# A nanobody against a ketosteroid isomerase-like protein

The site on this ketosteroid isomerase-like protein from Pseudomonadota posed a mixed chemical problem. Alanine- and leucine-rich helices lay beside acidic side chains and polar loops, so a binder had to cover nonpolar surface without stranding charges or hydrogen-bonding groups. All structures and binding outcomes here were predicted by computer, and none came from an assay.

Target sequence: MSINRDTVASFYAALAAGDAGAALGTMAEDINWVGMDGWPYRATGRGPEAVAEGILAPMMADWEHLTVTPASILDAGDVVVATGRYGGVHRSTGKTLDVAFAHLWEVNDGKLAGFRQFTDTLLVDRAMR

Starting nanobody (VHH): EVQLQESGGGLVQAGGSLRLSCAASGSNFSKKWMGWYRQAPGKQREVVAVITSSGYAAYVDSVKGRFTISRDNAKNTVYLQMNSLKPEDTAVYYCNVMLLFSGREGEWGKGTLVTVSS

Backbone model:
């Protein structure tokens, strides 16, 4: 078990527990959060507050029963790779979200310093329309 | 565990305003994300507004420009300022903690009834 892998795992565990403070607390003050091209939510800048404002809060407003469920978390050296699924129901359309993701994490000094997302933005867009 | 009490509901004419309050007790309110929800008769409970621990707010489209969510961490209180009220805003309003990406919801209070007459 790597310390970097465990740091990434703790972020997902905090999300599963519904603990916003713990989830944001895993992030470096200057975390760089890059979503998939075509993803509808963007961070407002660097740092945990920018992620909360641009990504997490708008998603909580738009989706109910929202989940991020990792299936695998692998320390790949320079990055940690997590794969899994997003789940939820879009509040306006009532349509279900069920899509795969891959997340690349940079971990520095026990904190999440970088995030890059790959996912199926067509299925996300279809659930929203 | 967070205990919640909503207040400030009542009967108001269309076009009027109300300010709802949500007093929270229990642990660590300043770190919690909070939401206001409503449930009209015969309908499912729906989110109205979300506020982060730092005070950033997000709204559903039907209330944007009319409702404002805010918080006072010193008083462990979340507010919903409701302006330009419409009859379709009639509902029992609830506050709750947002359990990020857990797929779960916090425990519900009794809510506060808002009735908007035409």
């Amino acid at each position: 078990m790597s310390i970097n892998r465990d740091t990434v795992a703790s972020f997902y565990a905090a999300l599963a527990a519904g603990d916003a403070g713990a989830a944001l607390g895993t992030m470096a003050e200057d975390i760089n959060w890059v979503g998939m091209d075509g993803w509808p939510y963007r961070a407002t800048g660097r740092g945990p507050e920018a992620v909360a404002e641009g990504i997490l809060a708008p998603m909580m407003a738009d989706w109910e029963h929202l989940t991020v469920t990792p299936a695998s978390i692998l320390d790949a050296g320079d990055v940690v790779v997590a794969t899994g699924r997003y789940g939820g129901v879009h509040r306006s359309t009532g349509k279900t979200l069920d899509v795969a993701f891959a997340h690349l994490w940079e971990v520095n000094d026990g904190k999440l310093a970088g995030f890059r997302q790959f996912t199926d933005t067509l299925l996300v867009d279809r659930a929203m329309r | 565990e967070v205990q919640l009490q909503e207040s400030g509901g009542g009967l108001v004419q269309a076009g009027g305003s109300l300010r709802l309050s949500c007093a929270a007790s229990g642990s660590n309110f300043s770190k919690k994300w909070m939401g206001w929800y409503r449930q009209a008769p015969g309908k499912q409970r729906e989110v109205v507004a979300v506020i982060t621990s730092s005070g950033y707010a997000a709204y559903v489209d039907s209330v944007k420009g009319r409702f404002t969510i805010s918080r006072d961490n010193a008083k462990n209180t979340v507010y919903l300022q409701m302006n330009s009220l419409k009859p379709e805003d009639t509902a029992v309003y609830y506050c709750n903690v947002m359990l990020l990406f857990s797929g779960r919801e916090g425990e519900w209070g009794k809510g506060t009834l808002v009735t908007v007459s035409s």

Numbering runs sequentially along each chain and follows no antibody scheme. Substitutions were always in the nanobody, and each mutant was built on and compared with the working design, the best so far.

## F101->M

F101 in CDR3 had no assignable contacts, because the starting nanobody lacked a reliable pose. Methionine was computed to be favorable and entered the working design. It lay against target L15, M59, L66 and V68, a nonpolar cluster that a flexible chain may have fitted more easily than a rigid ring.

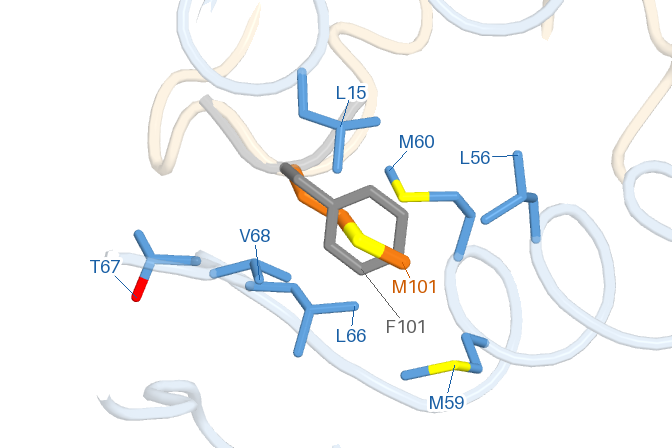
F101->M near target L15, M59, L66 and V68, with the old side chain gray, the new one orange and the target blue. Dashes in these pictures mark polar contacts in a single prediction; only those that persist from model to model count as bonds in the text.

## L100->S/R104->L

In CDR3, L100 rested on target L15, G18, A20 and M60, while R104 hydrogen-bonded to the backbone of A16 and A17. The mutant ranked far lower and could not be placed with confidence. Losing nonpolar bulk, hydrogen-bond donors or both could have been responsible.

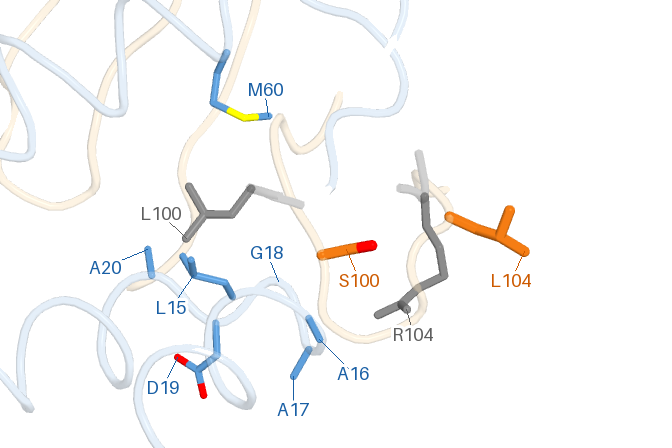
L100->S/R104->L overlaid on the earlier pose, with target L15 to A20 and M60.

## L99->K

L99 in CDR3 only grazed target L15 and G18. Lysine came out behind in the prediction, leaving no dependable pose. Such light contact hardly explained the result, though leucine may have helped shape the loop.

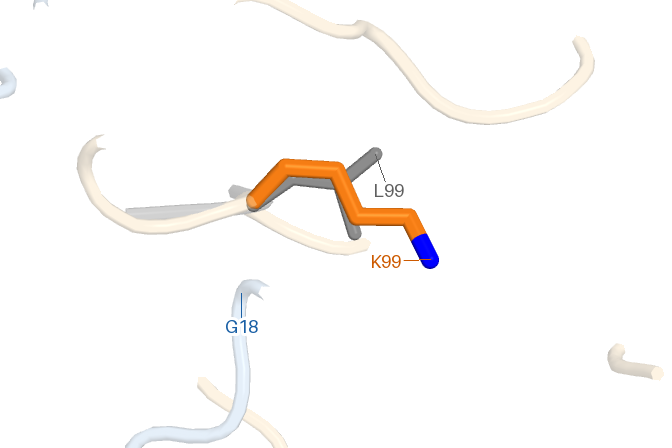
L99->K beside target G18.

## L100->T/S102->L

L100 covered target L15, G18, A20 and M60, and S102 touched A16 while sharing a backbone hydrogen bond with L15. This pair was computed to be strongly unfavorable, and no pose was convincing. A second setback involving a small polar residue at 100 suggested that leucine mattered, although neither mutant tested it alone.

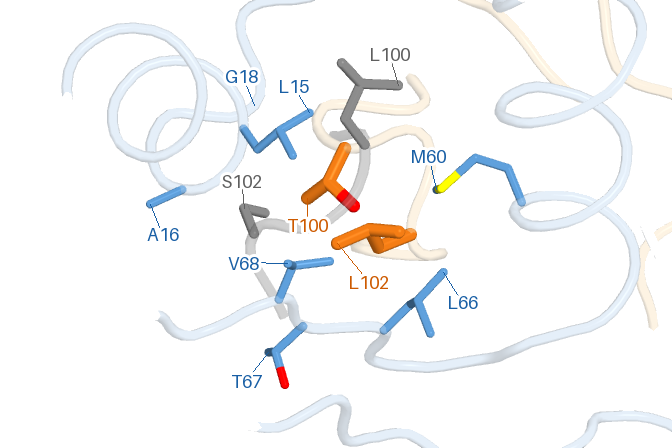
L100->T/S102->L superposed on the earlier pose, near target L15, A16, G18 and M60.

## Y56->G

Y56 in CDR2 lay across target E53 and A57 and hydrogen-bonded to the E53 backbone. With glycine, the mutant came out far ahead in the prediction and became the working design. G56 barely reached E53, while nanobody A58 gained contact with target P58. Removing the ring probably let CDR2 settle more comfortably against the helix, outweighing the lost interactions.

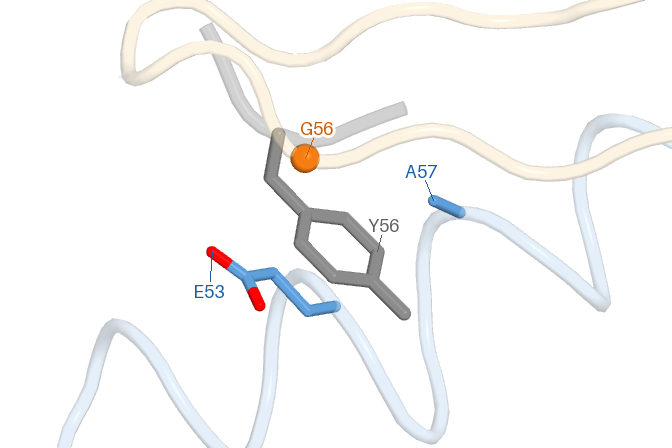
Y56->G next to target E53 and A57.

## S54->Y/G103->R/E105->I

S54 in CDR2 hydrogen-bonded to target E49. In CDR3, G103 shared a backbone hydrogen bond with target L66, and E105 sat near the like charge of E64. The combination ranked higher, and all three substitutions were kept.

Y54 spread over target P48, E49 and A52, whereas R103 and I105 found no persistent partner. Nanobody G56 gained a backbone hydrogen bond to E53, and framework D61 bonded to target S92 while nearing the acidic D62. Nanobody V47 and V50 left target A61, and A58 left P58. Broader packing and relief of the E64 repulsion were both plausible contributors.

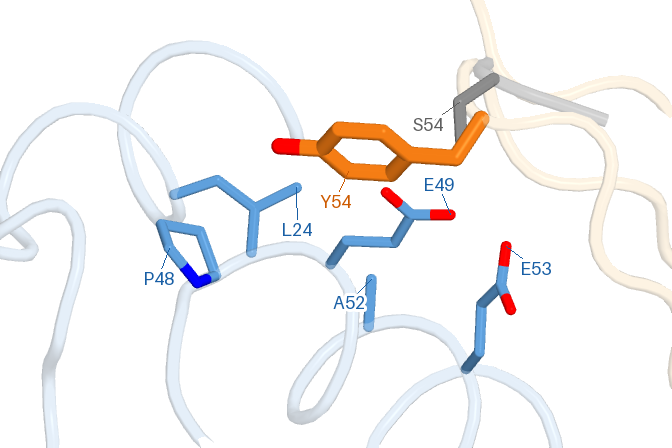
S54->Y among target L24, P48, E49, A52 and E53.

## S102->H/R104->E

By this stage, neither S102 nor R104 in CDR3 touched the target consistently. The double substitution was computed to be favorable and was carried forward. H102 hydrogen-bonded to target R91 and the backbone of M60 and W63, and pressed against M60 and E64. E104 made no lasting contact. Histidine, able to donate and accept hydrogen bonds, seemed the likelier contributor, but its effect was not isolated.

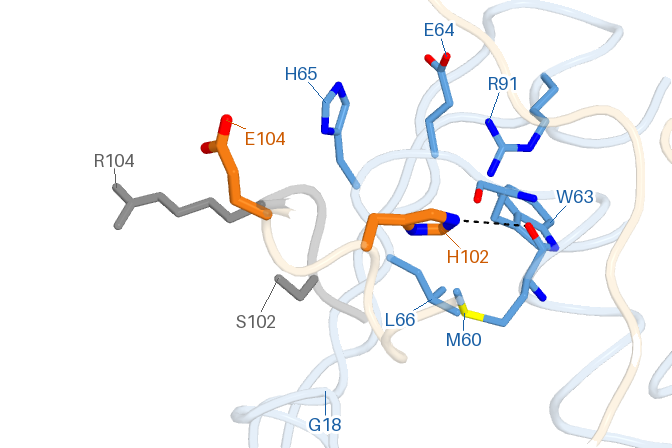
S102->H/R104->E with target M60, W63, E64 and R91.

## W33->F/M101->I/H102->S

W33 in CDR1 covered target A20, L24, A52, L56 and A57. M101 met L15, L66 and V68, and H102 engaged M60, W63, E64 and R91. Replacing all three put the mutant far behind in the prediction.

F33 traded L56 and A57 for M60, I101 traded V68 for A16 and T67, and S102 bonded to the backbone of H65 and L66. Nanobody R103 lost a hydrogen bond it had by then formed to the A16 backbone. Fresh packing by nanobody T52 and L100 apparently did not compensate, and no single substitution could be blamed.

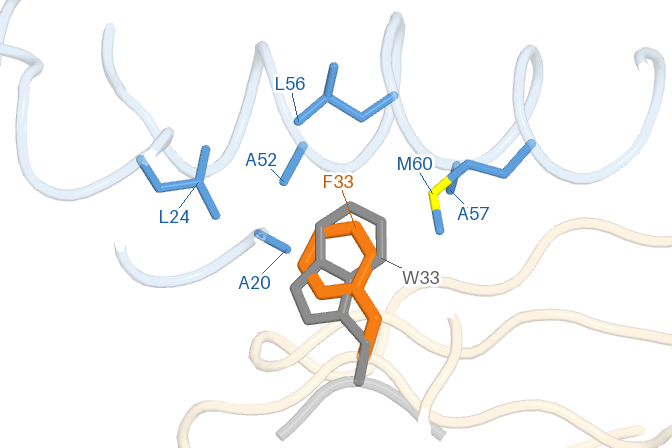
W33->F against target A20, L24, A52, L56, A57 and M60.

## Y54->S/A58->S

In CDR2, Y54 lay over target P48, E49 and A52, and A58 touched A57. The two serines together ranked lower. S54 kept E49 and hydrogen-bonded to E53 but gave up P48 and A52, while S58 stayed on A57. Nanobody T52 reached A52, but the G56 bond to E53 and the H102 bond to M60 disappeared. The new hydrogen bond may have been poor compensation for these losses.

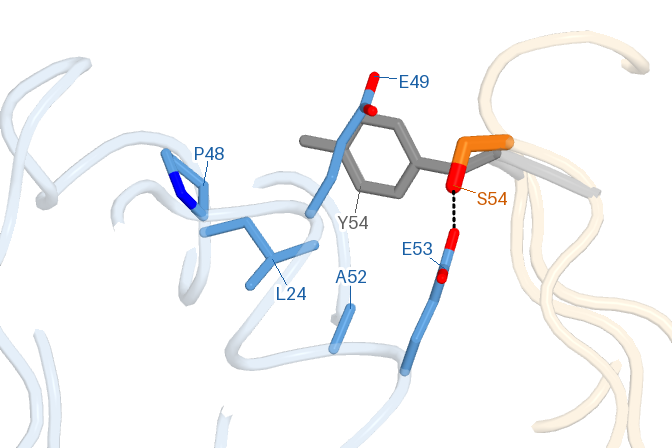
Y54->S near target P48, E49, A52 and E53.

## L99->T

L99 in CDR3 now rested against target G18. Threonine was computed to be very unfavorable, even though it kept that contact and nanobody W33 gained one with M60. The contacts did not account for this. As with lysine, an effect on the loop's own structure was possible.

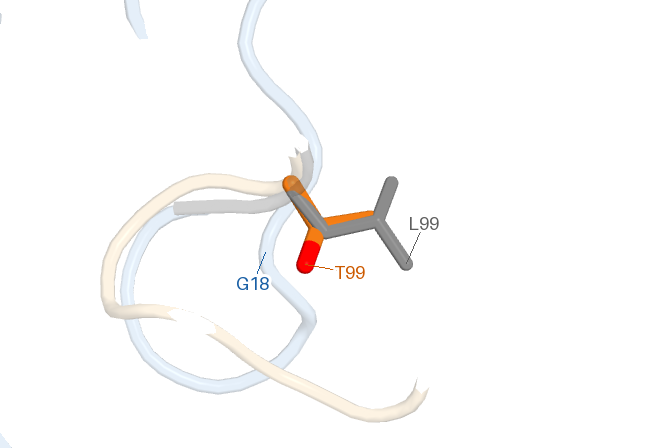
L99->T alongside target G18.

## A58->S

The methyl group of A58 in CDR2 met target A57. Serine alone came out behind in the prediction. It still touched A57, while distant R103 lost its bond to the A16 backbone. A hydroxyl facing a nonpolar neighbor probably shed water without gaining a partner, which could also have hurt the double serine mutant.

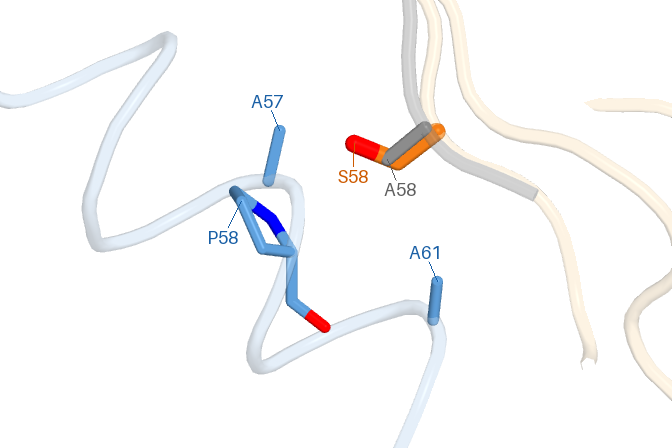
A58->S with target A57, P58 and A61.

## Y54->S/R103->I

Y54 contacted target P48, E49 and A52, while R103 in CDR3 touched A17 and hydrogen-bonded to the A16 backbone. This mutant ranked lower. S54 again touched E49 and bonded to E53, and G56 lost its bond, although nanobody T52 and A58 gained packing. I103 stayed on A17, but its side chain could not donate a hydrogen bond. Either substitution could have carried the cost.

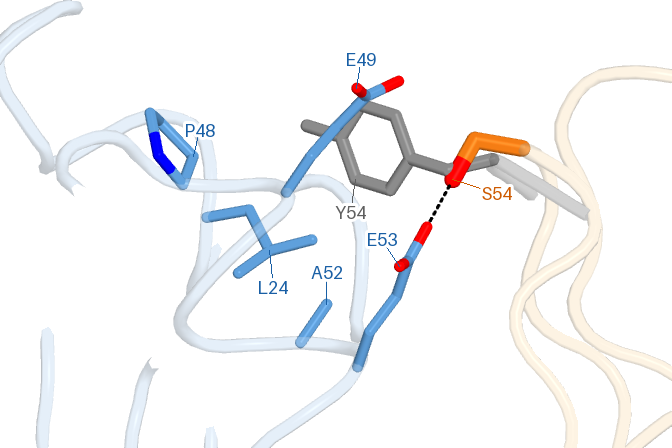
Y54->S facing target P48, E49, A52 and E53.

## R103->W

R103 reached the end of a target helix, bonding to the A16 backbone and touching A17. The prediction put tryptophan far behind. W103 only brushed target E64, H65 and R91, and neighboring H102 lost its hold on M60 and W63. The bulky ring seemed to rearrange CDR3 without replacing arginine's anchor.

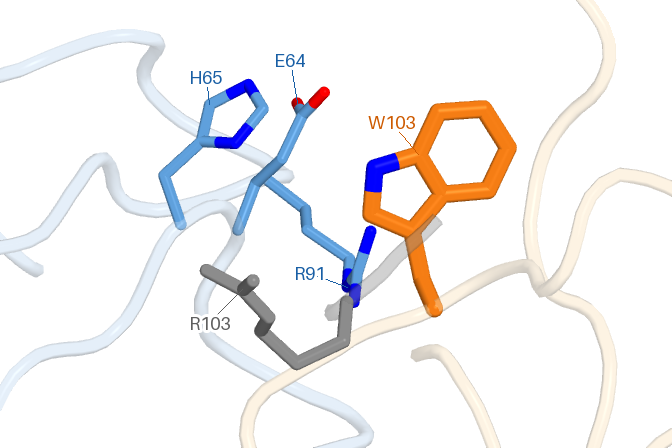
R103->W near target E64, H65 and R91, with the earlier nanobody laid onto the new pose.

## R103->G

Glycine removed the side chain through which R103 met target A16 and A17. The substitution was computed to be unfavorable. G103 had no stable contact, and H102 again let go of M60 and W63, this time touching H65. Since both a large and a minimal replacement disturbed H102, arginine probably helped hold the loop in position.

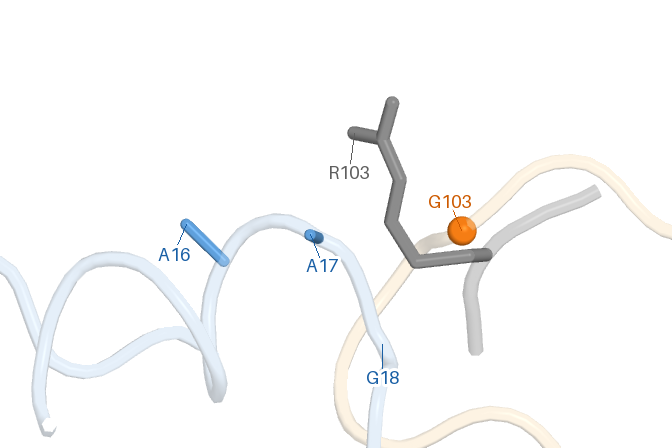
R103->G beside target A16, A17 and G18.

## Y54->S/M101->F/R103->I

Y54 sat on target P48, E49 and A52, M101 on L15, L66 and V68, and R103 on A16 and A17. The triple mutant came out behind in the prediction. S54 hydrogen-bonded to E49 and E53, F101 exchanged V68 for L56 and M60, and I103 moved to H65. Nanobody W33, T52 and A58 gained packing, but G56 lost its bond and H102 left M60. The added contacts apparently did not offset the lost ones, though each substitution's share remained unknown.

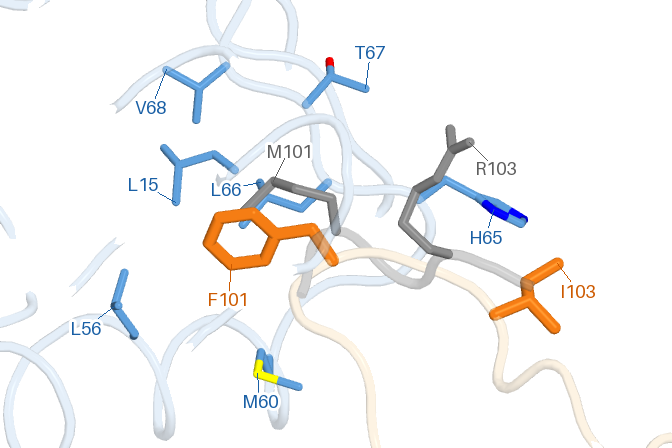
M101->F/R103->I amid target L15, L56, M60, H65, L66 and V68.

## Y54->D

The Y54 ring covered target P48, E49 and A52. With aspartate there, the design ranked lower. D54 touched only E49, bringing two negative charges together, and G56 lost its bond to E53 as nanobody T52 moved onto A52. Repulsion probably added to the loss of ring packing also seen with serine.

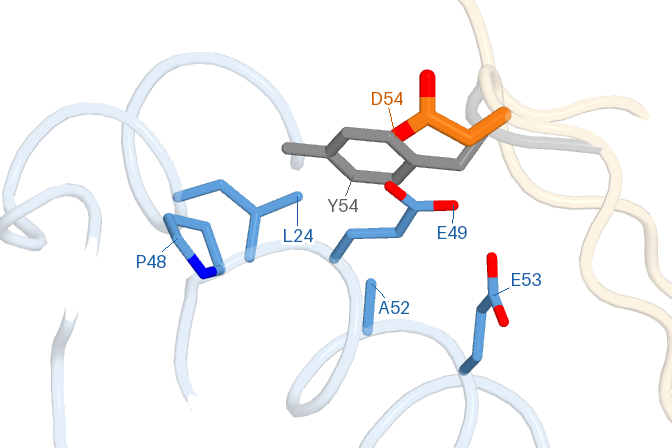
Y54->D with target P48, E49, A52 and E53.

## G56->V

G56 in CDR2 hydrogen-bonded through its backbone to target E53. Valine was computed to be strongly unfavorable, and the pose became unreliable. Together with the earlier tyrosine comparison, this suggested either little room for a side chain or a backbone shape best suited to glycine.

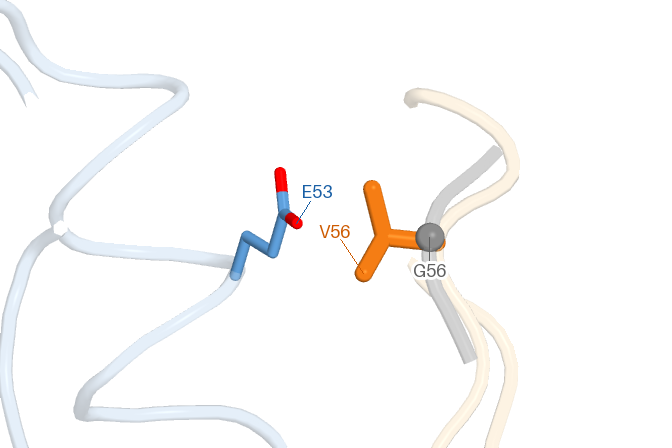
G56->V close to target E53.

## The resulting design

The best design overall carried S54->Y/Y56->G/F101->M/S102->H/G103->R/R104->E/E105->I. It ranked far higher than the start and had a confidently predicted interface.

Final sequence: EVQLQESGGGLVQAGGSLRLSCAASGSNFSKKWMGWYRQAPGKQREVVAVITSYGGAAYVDSVKGRFTISRDNAKNTVYLQMNSLKPEDTAVYYCNVMLLMHREIGEWGKGTLVTVSS

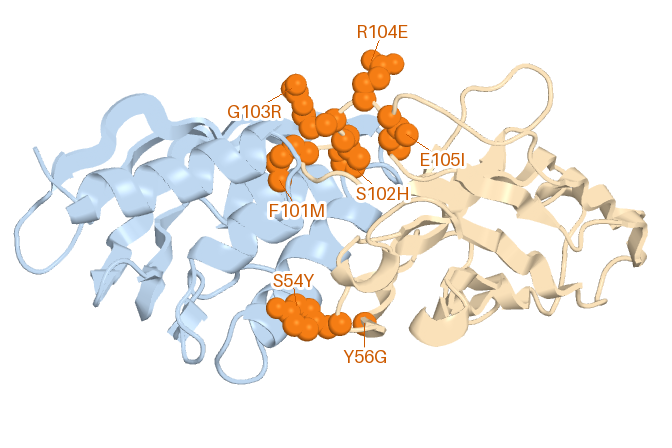
The whole final complex, with the target pale blue, the nanobody pale orange and side chains differing from the start as orange spheres.

## What this target wanted from a binder

The predictions favored nonpolar coverage edged with hydrogen bonds. In CDR3, that meant flexible M101 against target L15, L66 and V68, with L99 on G18, L100 on G18, A20 and M60, and M98 on M60. Beside them, H102 bonded to target R91 and the M60 and W63 backbone, while the long donor R103 reached the A16 backbone.

On the helices, the favored design placed aromatic W33 over target A20, L24, A52, L56 and A57, and Y54 over P48, E49 and A52. It kept glycine at 56 beside E53 and a small nonpolar residue at 58 against A57. Support for W33, L100 and H102 came only from contacts and combined substitutions, and M98 was never varied.

The predictions argued against tyrosine or valine at 56, an acid at 54 near target E49, serine at 58, lysine or threonine at 99, and tryptophan or glycine at 103. Phenylalanine at 101 was also disfavored, as, less certainly, were small polar residues at 100.